# Reading a minibinder's interface with a VgrG3-like domain

The surface this binder covers is mostly helical, with exposed aromatic and aliphatic side chains, a charged stretch and a loop bearing serines. It belongs to a Type VI secretion system spike protein from Pseudomonadota that contains a VgrG3-like C-terminal domain.

Target sequence: MEKIASEHKEDFAHEQYLFIKKTHYEVQLGFLDKKGINIKHKRAAIHDMIWSTSVQYGLYTDIIIKVTKEFSFENATDAQIITAVQDYKYAHVETKFASSPTLWSGLKDRVVSEKSKLLGLAQYNYEVY

Starting binder, 75 residues in four helices: QRELSPDEELQIFMKALRKRGYSEEVVEELAIKVLFPGFLPYEAYGYKFGLIEAAAKGDDKRFDKLLEEFKERFQ

Structure prediction before any mutation:
């Protein structure tokens, strides 16, 4: 009984992972590529950021494009890219979630928390490669 | 073609929670956790889409099942 219930949760989670990969992550990658922003999958923290951003803001979100117009995406470090994207999210919480003012503080906190974790992942990925 | 904005997704999800009698504090906490999973495993992001779809369609059985599963796994 407990094992069967656990397997059902894992099956749903796996199906949702594949669904999101195809419908959001890969669509956003294609959108970025059409805009001249080529992401190499060997940069794990950047791909995690793209995954998270496309899920949170939509498969065709322009956040990453808007941020990267201000610097050379190809020459920037993973840490610079992550910082720029997450700082943009922080600065625009109130406009992006205008109908939910009671949540702005909590949403800003999540953006900061995710920034810290992505930067940590970028250091780990740098150390491995 | 109804691509929901992040703000609209949040409102739909919070409305569904309020209908179930959750306090505003709990509504806000769950909404942030579900819609901004952050470091949680990629599987957690899937619950966002399942919950919002169920809420938008009024599929209460699926919404309650997915919400219970999310709370068990990620709270």
């Amino acid at each position: 009984m407990e094992k069967i219930a656990s397997e059902h949760k894992e099956d749903f989670a796996h199906e949702q992972y594949l669904f999101i990969k195809k419908t959001h992550y890969e669509v956003q990658l294609g959108f970025l590529d059409k805009k001249g922003i080529n992401i190499k999958h060997k940069r794990a923290a950047i791909h995690d950021m793209i995954w998270s951003t496309s899920v949170q803001y939509g498969l065709y979100t322009d956040i990453i494009i808007k941020v990267t117009k201000e610097f050379s995406f190809e020459n920037a470090t993973d840490a610079q890219i992550i910082t720029a994207v997450q700082d943009y999210k922080y600065a625009h919480v109130e406009t992006k979630f205008a109908s939910s003012p009671t949540l702005w503080s909590g949403l800003k906190d999540r953006v900061v928390s995710e920034k810290s974790k992505l930067l940590g992942l970028a250091q780990y990925n740098y150390e491995v490669y | 073609q109804r691509e929901l904005s992040p703000d609209e997704e949040l409102q739909i999800f919070m409305k569904a929670l309020r209908k179930r009698g959750y306090s505003e504090e709990v509504v806000e906490e769950l909404a942030i956790k579900v819609l901004f999973p952050g470091f949680l495993p990629y599987e957690a992001y899937g619950y966002k889409f399942g919950l919002i779809e169920a809420a938008a369609k009024g599929d209460d059985k699926r919404f309650d099942k997915l919400l219970e599963e999310f709370k068990e796994r990620f709270q």

All structures and binding effects here are computed, not measured, and may be mistaken. Each variant is made from the best design so far and compared with it.

## P6V and L66M

Binder P6, in helix 1, rests against target Y57 and F97, and L66, in helix 4, against target F12. What follows from valine and methionine here?

Predicted binding is reduced. M66 still meets F12, but V6 loses Y57, and binder F36 loses target Y57 and F97. Proline may help organize this corner, though either mutation could be responsible.

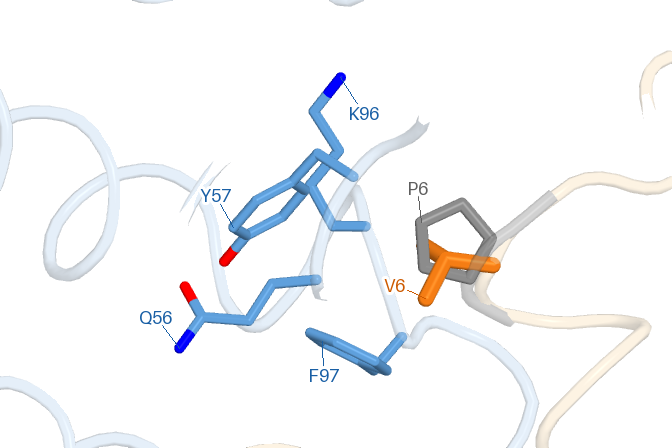
P6V beside target Q56, Y57, K96 and F97, with the old side chain gray, the new one orange and target residues blue. Only one of the repeated predictions is pictured each time, with dashes for its possible hydrogen bonds; only those that persist from model to model count as bonds in the text.

## F39Q, Y45V, K48W and E69Y

Binder loop residue F39 touches target K117, and E69, in helix 4, target K9. In helix 3, Y45 lies against target W51 and V55, while K48 hydrogen-bonds to V55's backbone. How does replacing all four fare?

The variant comes out behind in the prediction. V45 keeps its partners and Y69 adds target F12, but Q39 and W48 only graze theirs. The lost hydrogen bond may be part of the cost.

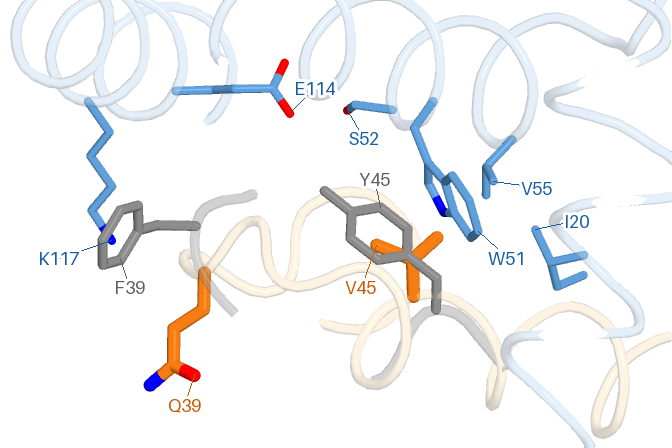
Y45V and F39Q with target I20, W51, S52, V55, E114 and K117.

## L35M

Binder L35, in helix 2, only brushes target Q56. Does methionine make a difference?

Predicted binding is improved, and L35M is carried forward. M35 touches Q56 just as lightly, so the contacts do not explain the gain.

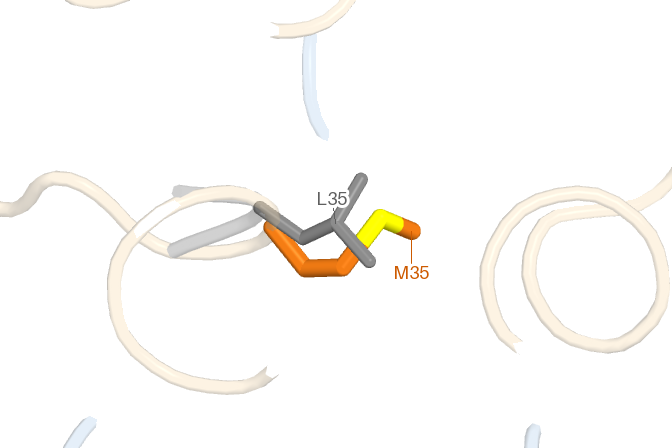
L35M, with no target residue near enough to draw.

## I32T

Binder I32, in helix 2, nestles among target L103, G106, L107 and R110. What happens with threonine, also branched but polar?

The mutation is predicted to destabilize the complex. T32 retains only L103 and L107, and its hydroxyl probably suits this largely nonpolar patch poorly.

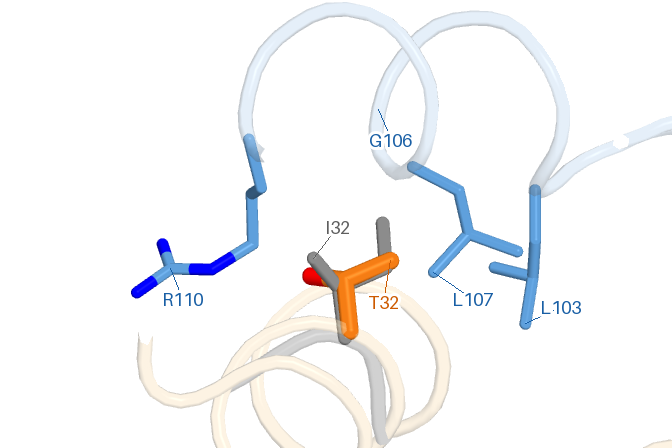
I32T among target L103, G106, L107 and R110.

## D7H, Y42M, G46Y and E69I

Binder D7, in helix 1, hydrogen-bonds to target A98 and S99. In helix 3, Y42 meets target Y17, W51 and D48, and G46's backbone bonds to target Q16. Binder E69 touches target K9. What if all four change?

The variant is far inferior by the score, and no reliable binding arrangement emerges. Lost hydrogen bonds or crowding at position 46 are plausible causes, but cannot be separated.

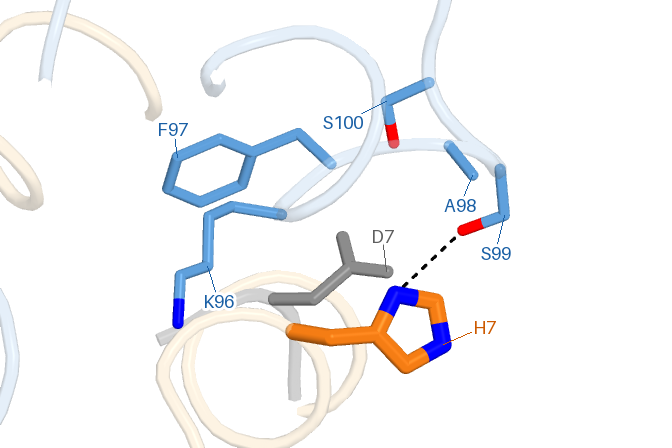
D7H beside the target stretch from K96 to S100.

## G38M and F39A

In the binder's central loop, G38 hardly reaches target R110, while F39 now lies against target K117, L118 and L121. What comes of enlarging one and shrinking the other?

The pair comes out ahead in the prediction, and both are kept. M38 spreads across target R110, S113, E114 and K117. A39 fits against target D48, E114 and L118, with backbone hydrogen bonds to E114 and K117. Moving the bulk seems to let the loop settle closer.

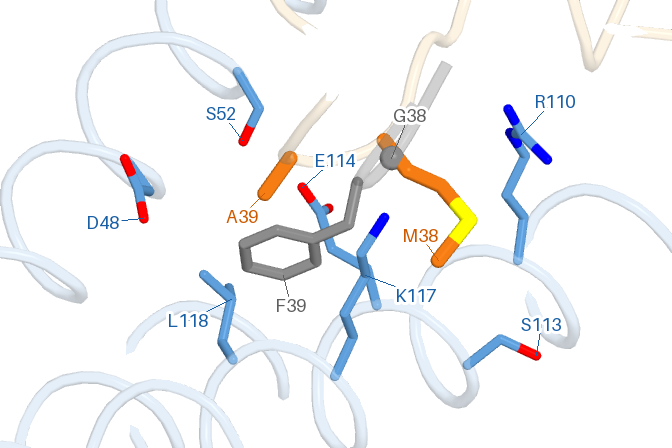
F39A and G38M near target D48, R110, S113, E114, K117 and L118, with the old binder laid onto the new pose.

## L10I, E25K, F36M and L40R

Binder L10, in helix 1, touches target F97 and L103, while E25, in helix 2, has no lasting partner. In the loop, F36 sits among target residues including Y57, F97 and L107, and L40 meets target K117 and L121. Where does this combination lead?

It is predicted to stabilize the complex, and all four mutations stay. I10 and M36 hold much the same sites, and K25 remains unengaged. R40 forms a salt bridge with target D48 and a hydrogen bond with target Y126, a likely benefit that no variant isolates.

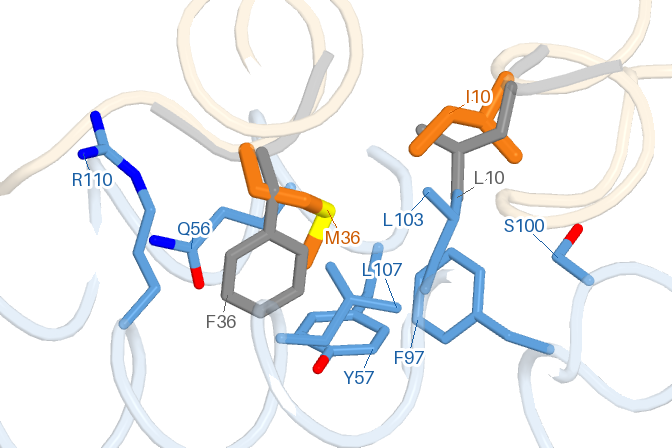
F36M and L10I with target Q56, Y57, F97, L103, L107 and R110.

## M38A

Binder M38 covers target R110, S113 and E114. What does trimming it to alanine do?

Predicted binding is reduced. A38 only skims the surface, and neighbouring A39 loses its packing against target E114 and L118. The long side chain apparently helps seat the loop.

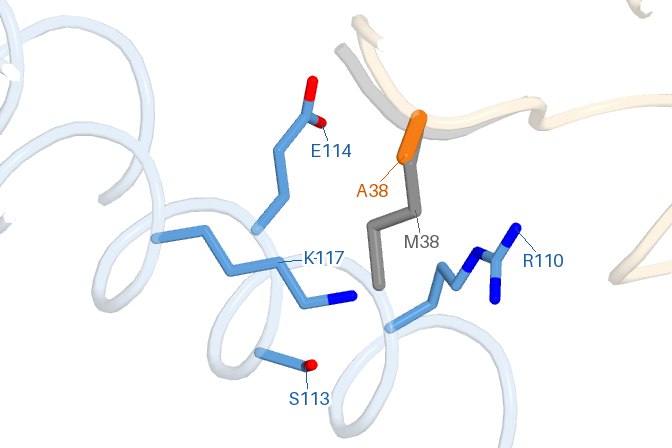
M38A facing target R110, S113, E114 and K117.

## I32V

Binder I32 still contacts target L103, G106, L107 and R110. How does valine, one carbon smaller, compare?

Predicted binding is essentially unchanged, and isoleucine stays. V32 gives up L103 but keeps the rest. Since valine and threonine are similar in size, polarity is the likelier explanation for I32T's result.

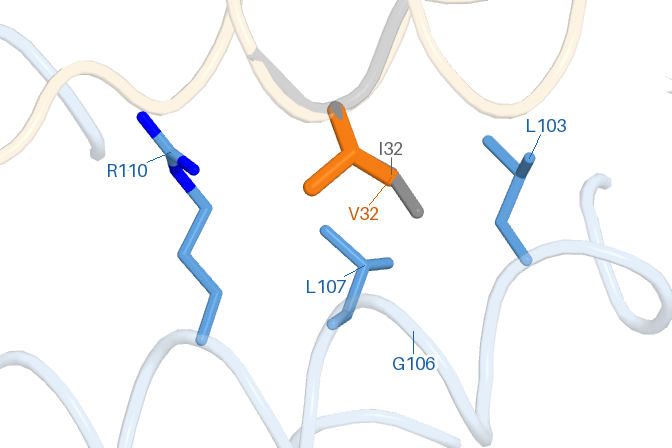
I32V among target L103, G106, L107 and R110.

## Y47R

Binder Y47, in helix 3, leans on target F12. What is the effect of arginine?

The variant falls far behind in the prediction. R47 leaves F12 and merely grazes target Q16, while distant binder D7 loses some hydrogen bonding. A flexible, charged side chain is probably a poor substitute for ring-against-ring packing.

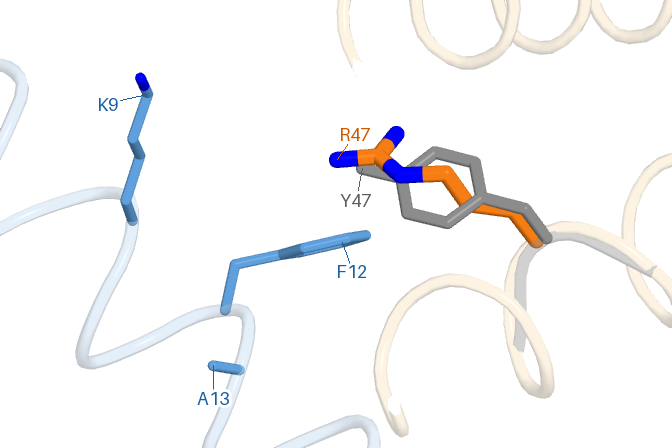
Y47R near target K9, A13 and F12.

## L66F

Binder L66 also touches target F12. How does an aromatic ring fare at this position?

It is inferior by the score. F66 still meets F12, but packing is lost between binder A39 and target E114, and between binder Y42 and target D48. The extra bulk may nudge the binder out of place.

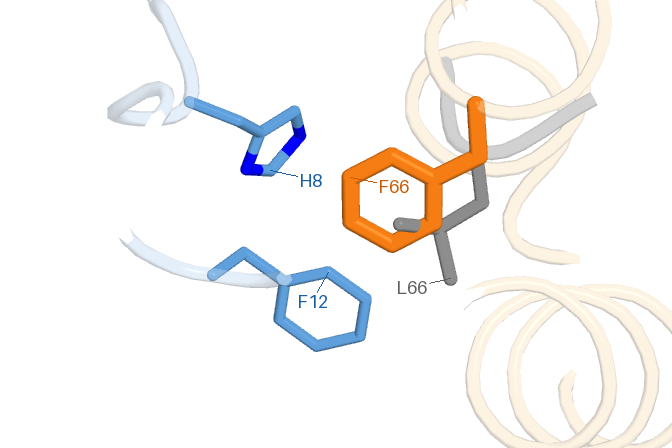
L66F beside target H8 and F12.

## D7L, E9R, M38R and R40H

Binder D7 hydrogen-bonds to target A98, S99 and S100, and nearby E9 brushes target Q56. Binder M38 covers target R110, S113 and E114, and R40 pairs with target D48. What does rearranging these charges bring?

Predicted binding is greatly reduced, and the binder cannot be placed with confidence. Leucine cannot supply aspartate's side-chain hydrogen bonds, and R38 might repel target R110, but individual effects are unknown.

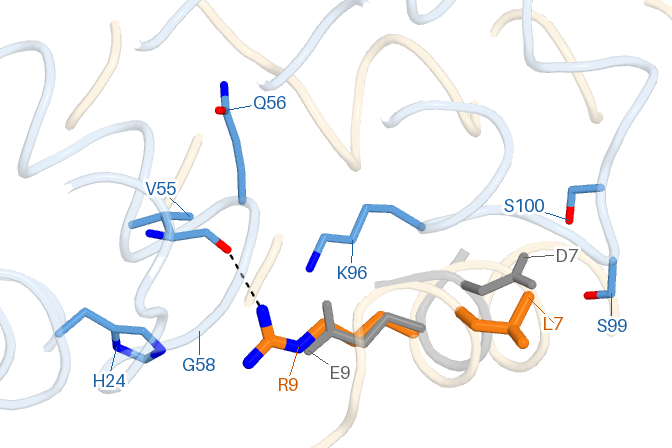
D7L and E9R with target residues including V55, Q56, K96, S99 and S100.

## G46L

Binder G46 lightly touches target F12, Q16 and I20. What happens when it gains a leucine side chain?

The mutation is predicted to destabilize the complex severely. L46 presses against Q16 and I20, while binder A39 and Y42 lose packing elsewhere. Leucine may act as a wedge where glycine lets helix 3 lie close.

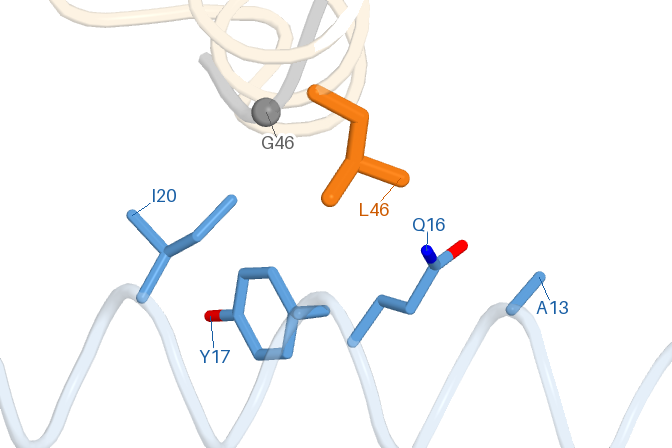
G46L facing target A13, Q16, Y17 and I20.

## L66Y

Binder L66 remains against target F12. Does tyrosine behave differently from phenylalanine?

It too comes out behind the best design so far in the prediction. Y66 keeps F12, and binder A39 again loses packing against target E114, suggesting that leucine fits better than a ring.

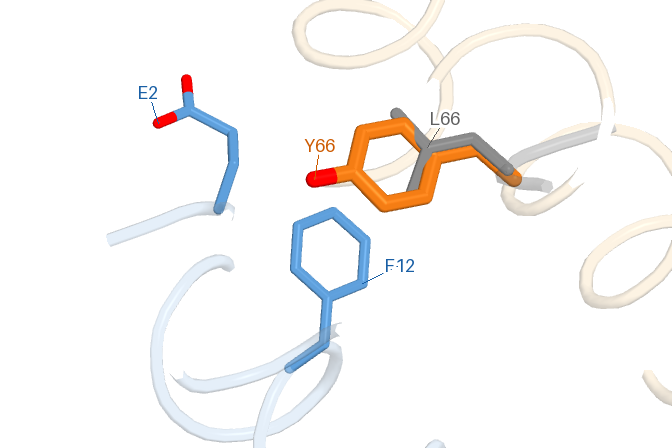
L66Y beside target E2 and F12.

## M36F, R40G, E43L and F49I

Binder M36 lies against target Q56, Y57, F97 and L107, and R40 bonds to target D48 and Y126. In helix 3, E43 grazes target A13, and F49 covers target I20, H24 and V55. How do these mutations add up?

The variant is far inferior by the score, and the binder shifts. F36 and L43 gain packing, but G40 has no steady partner and I49 keeps only I20. Losing the salt bridge and F49's ring may outweigh the gains.

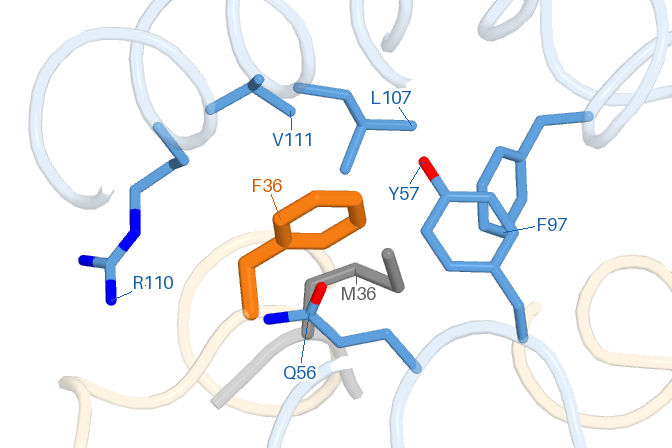
M36F among target Q56, Y57, F97, L107, R110 and V111.

## D7R, F49V, E69D and E72D

Binder D7 bonds to the target's serine loop, and F49 covers target I20, H24 and V55. In helix 4, E69 touches target K9 and E72 forms a salt bridge with it. What results from reversing one charge and shortening the other side chains?

Predicted binding is sharply reduced, with no dependable model of the complex. Disrupted bonding at position 7 and poorer reach elsewhere could both contribute.

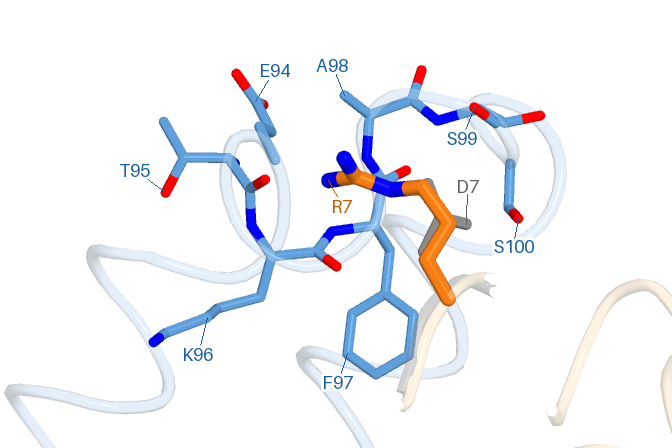
D7R near target E94 through S100, with the variant laid onto the earlier design's pose.

## The resulting design

The best design overall carries L10I, E25K, L35M, F36M, G38M, F39A and L40R. It comes out far ahead of the start in the prediction, with a confidently modelled interface.

Final sequence: QRELSPDEEIQIFMKALRKRGYSEKVVEELAIKVMMPMARPYEAYGYKFGLIEAAAKGDDKRFDKLLEEFKERFQ

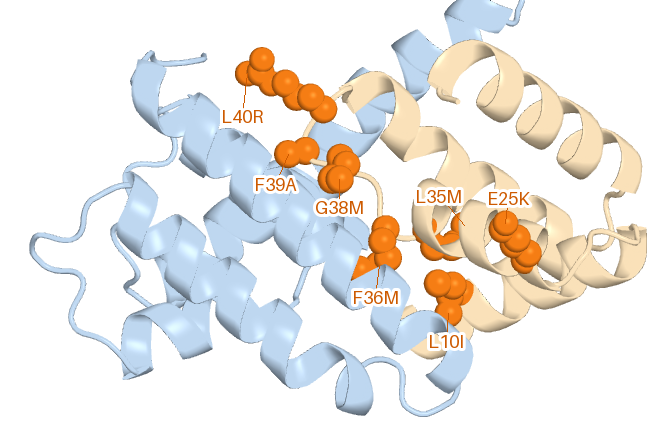
The whole final complex, target pale blue and binder pale orange, with side chains that differ from the start as orange spheres.

## What this target wants from a binder

The predictions favor a central binder loop that lies close to the target: a long side chain at 38 across target R110 to E114, alongside a small residue at 39 and arginine at 40 facing target D48. The latter two are supported only in combinations. Methionine is favored at 35, for unclear reasons.

On the binder's helices, they favor isoleucine or valine at 32, glycine at 46, and aromatic Y47 with aliphatic L66 against target F12. Binder D7 bonds to the serine loop, and Y42, Y45 and F49 cover the patch around target I20, W51 and V55. These look worth keeping, though none is changed alone.

The predictions argue against polarity at binder position 32, a short side chain at 38, bulk at 46, arginine at 47 and aromatic rings at 66.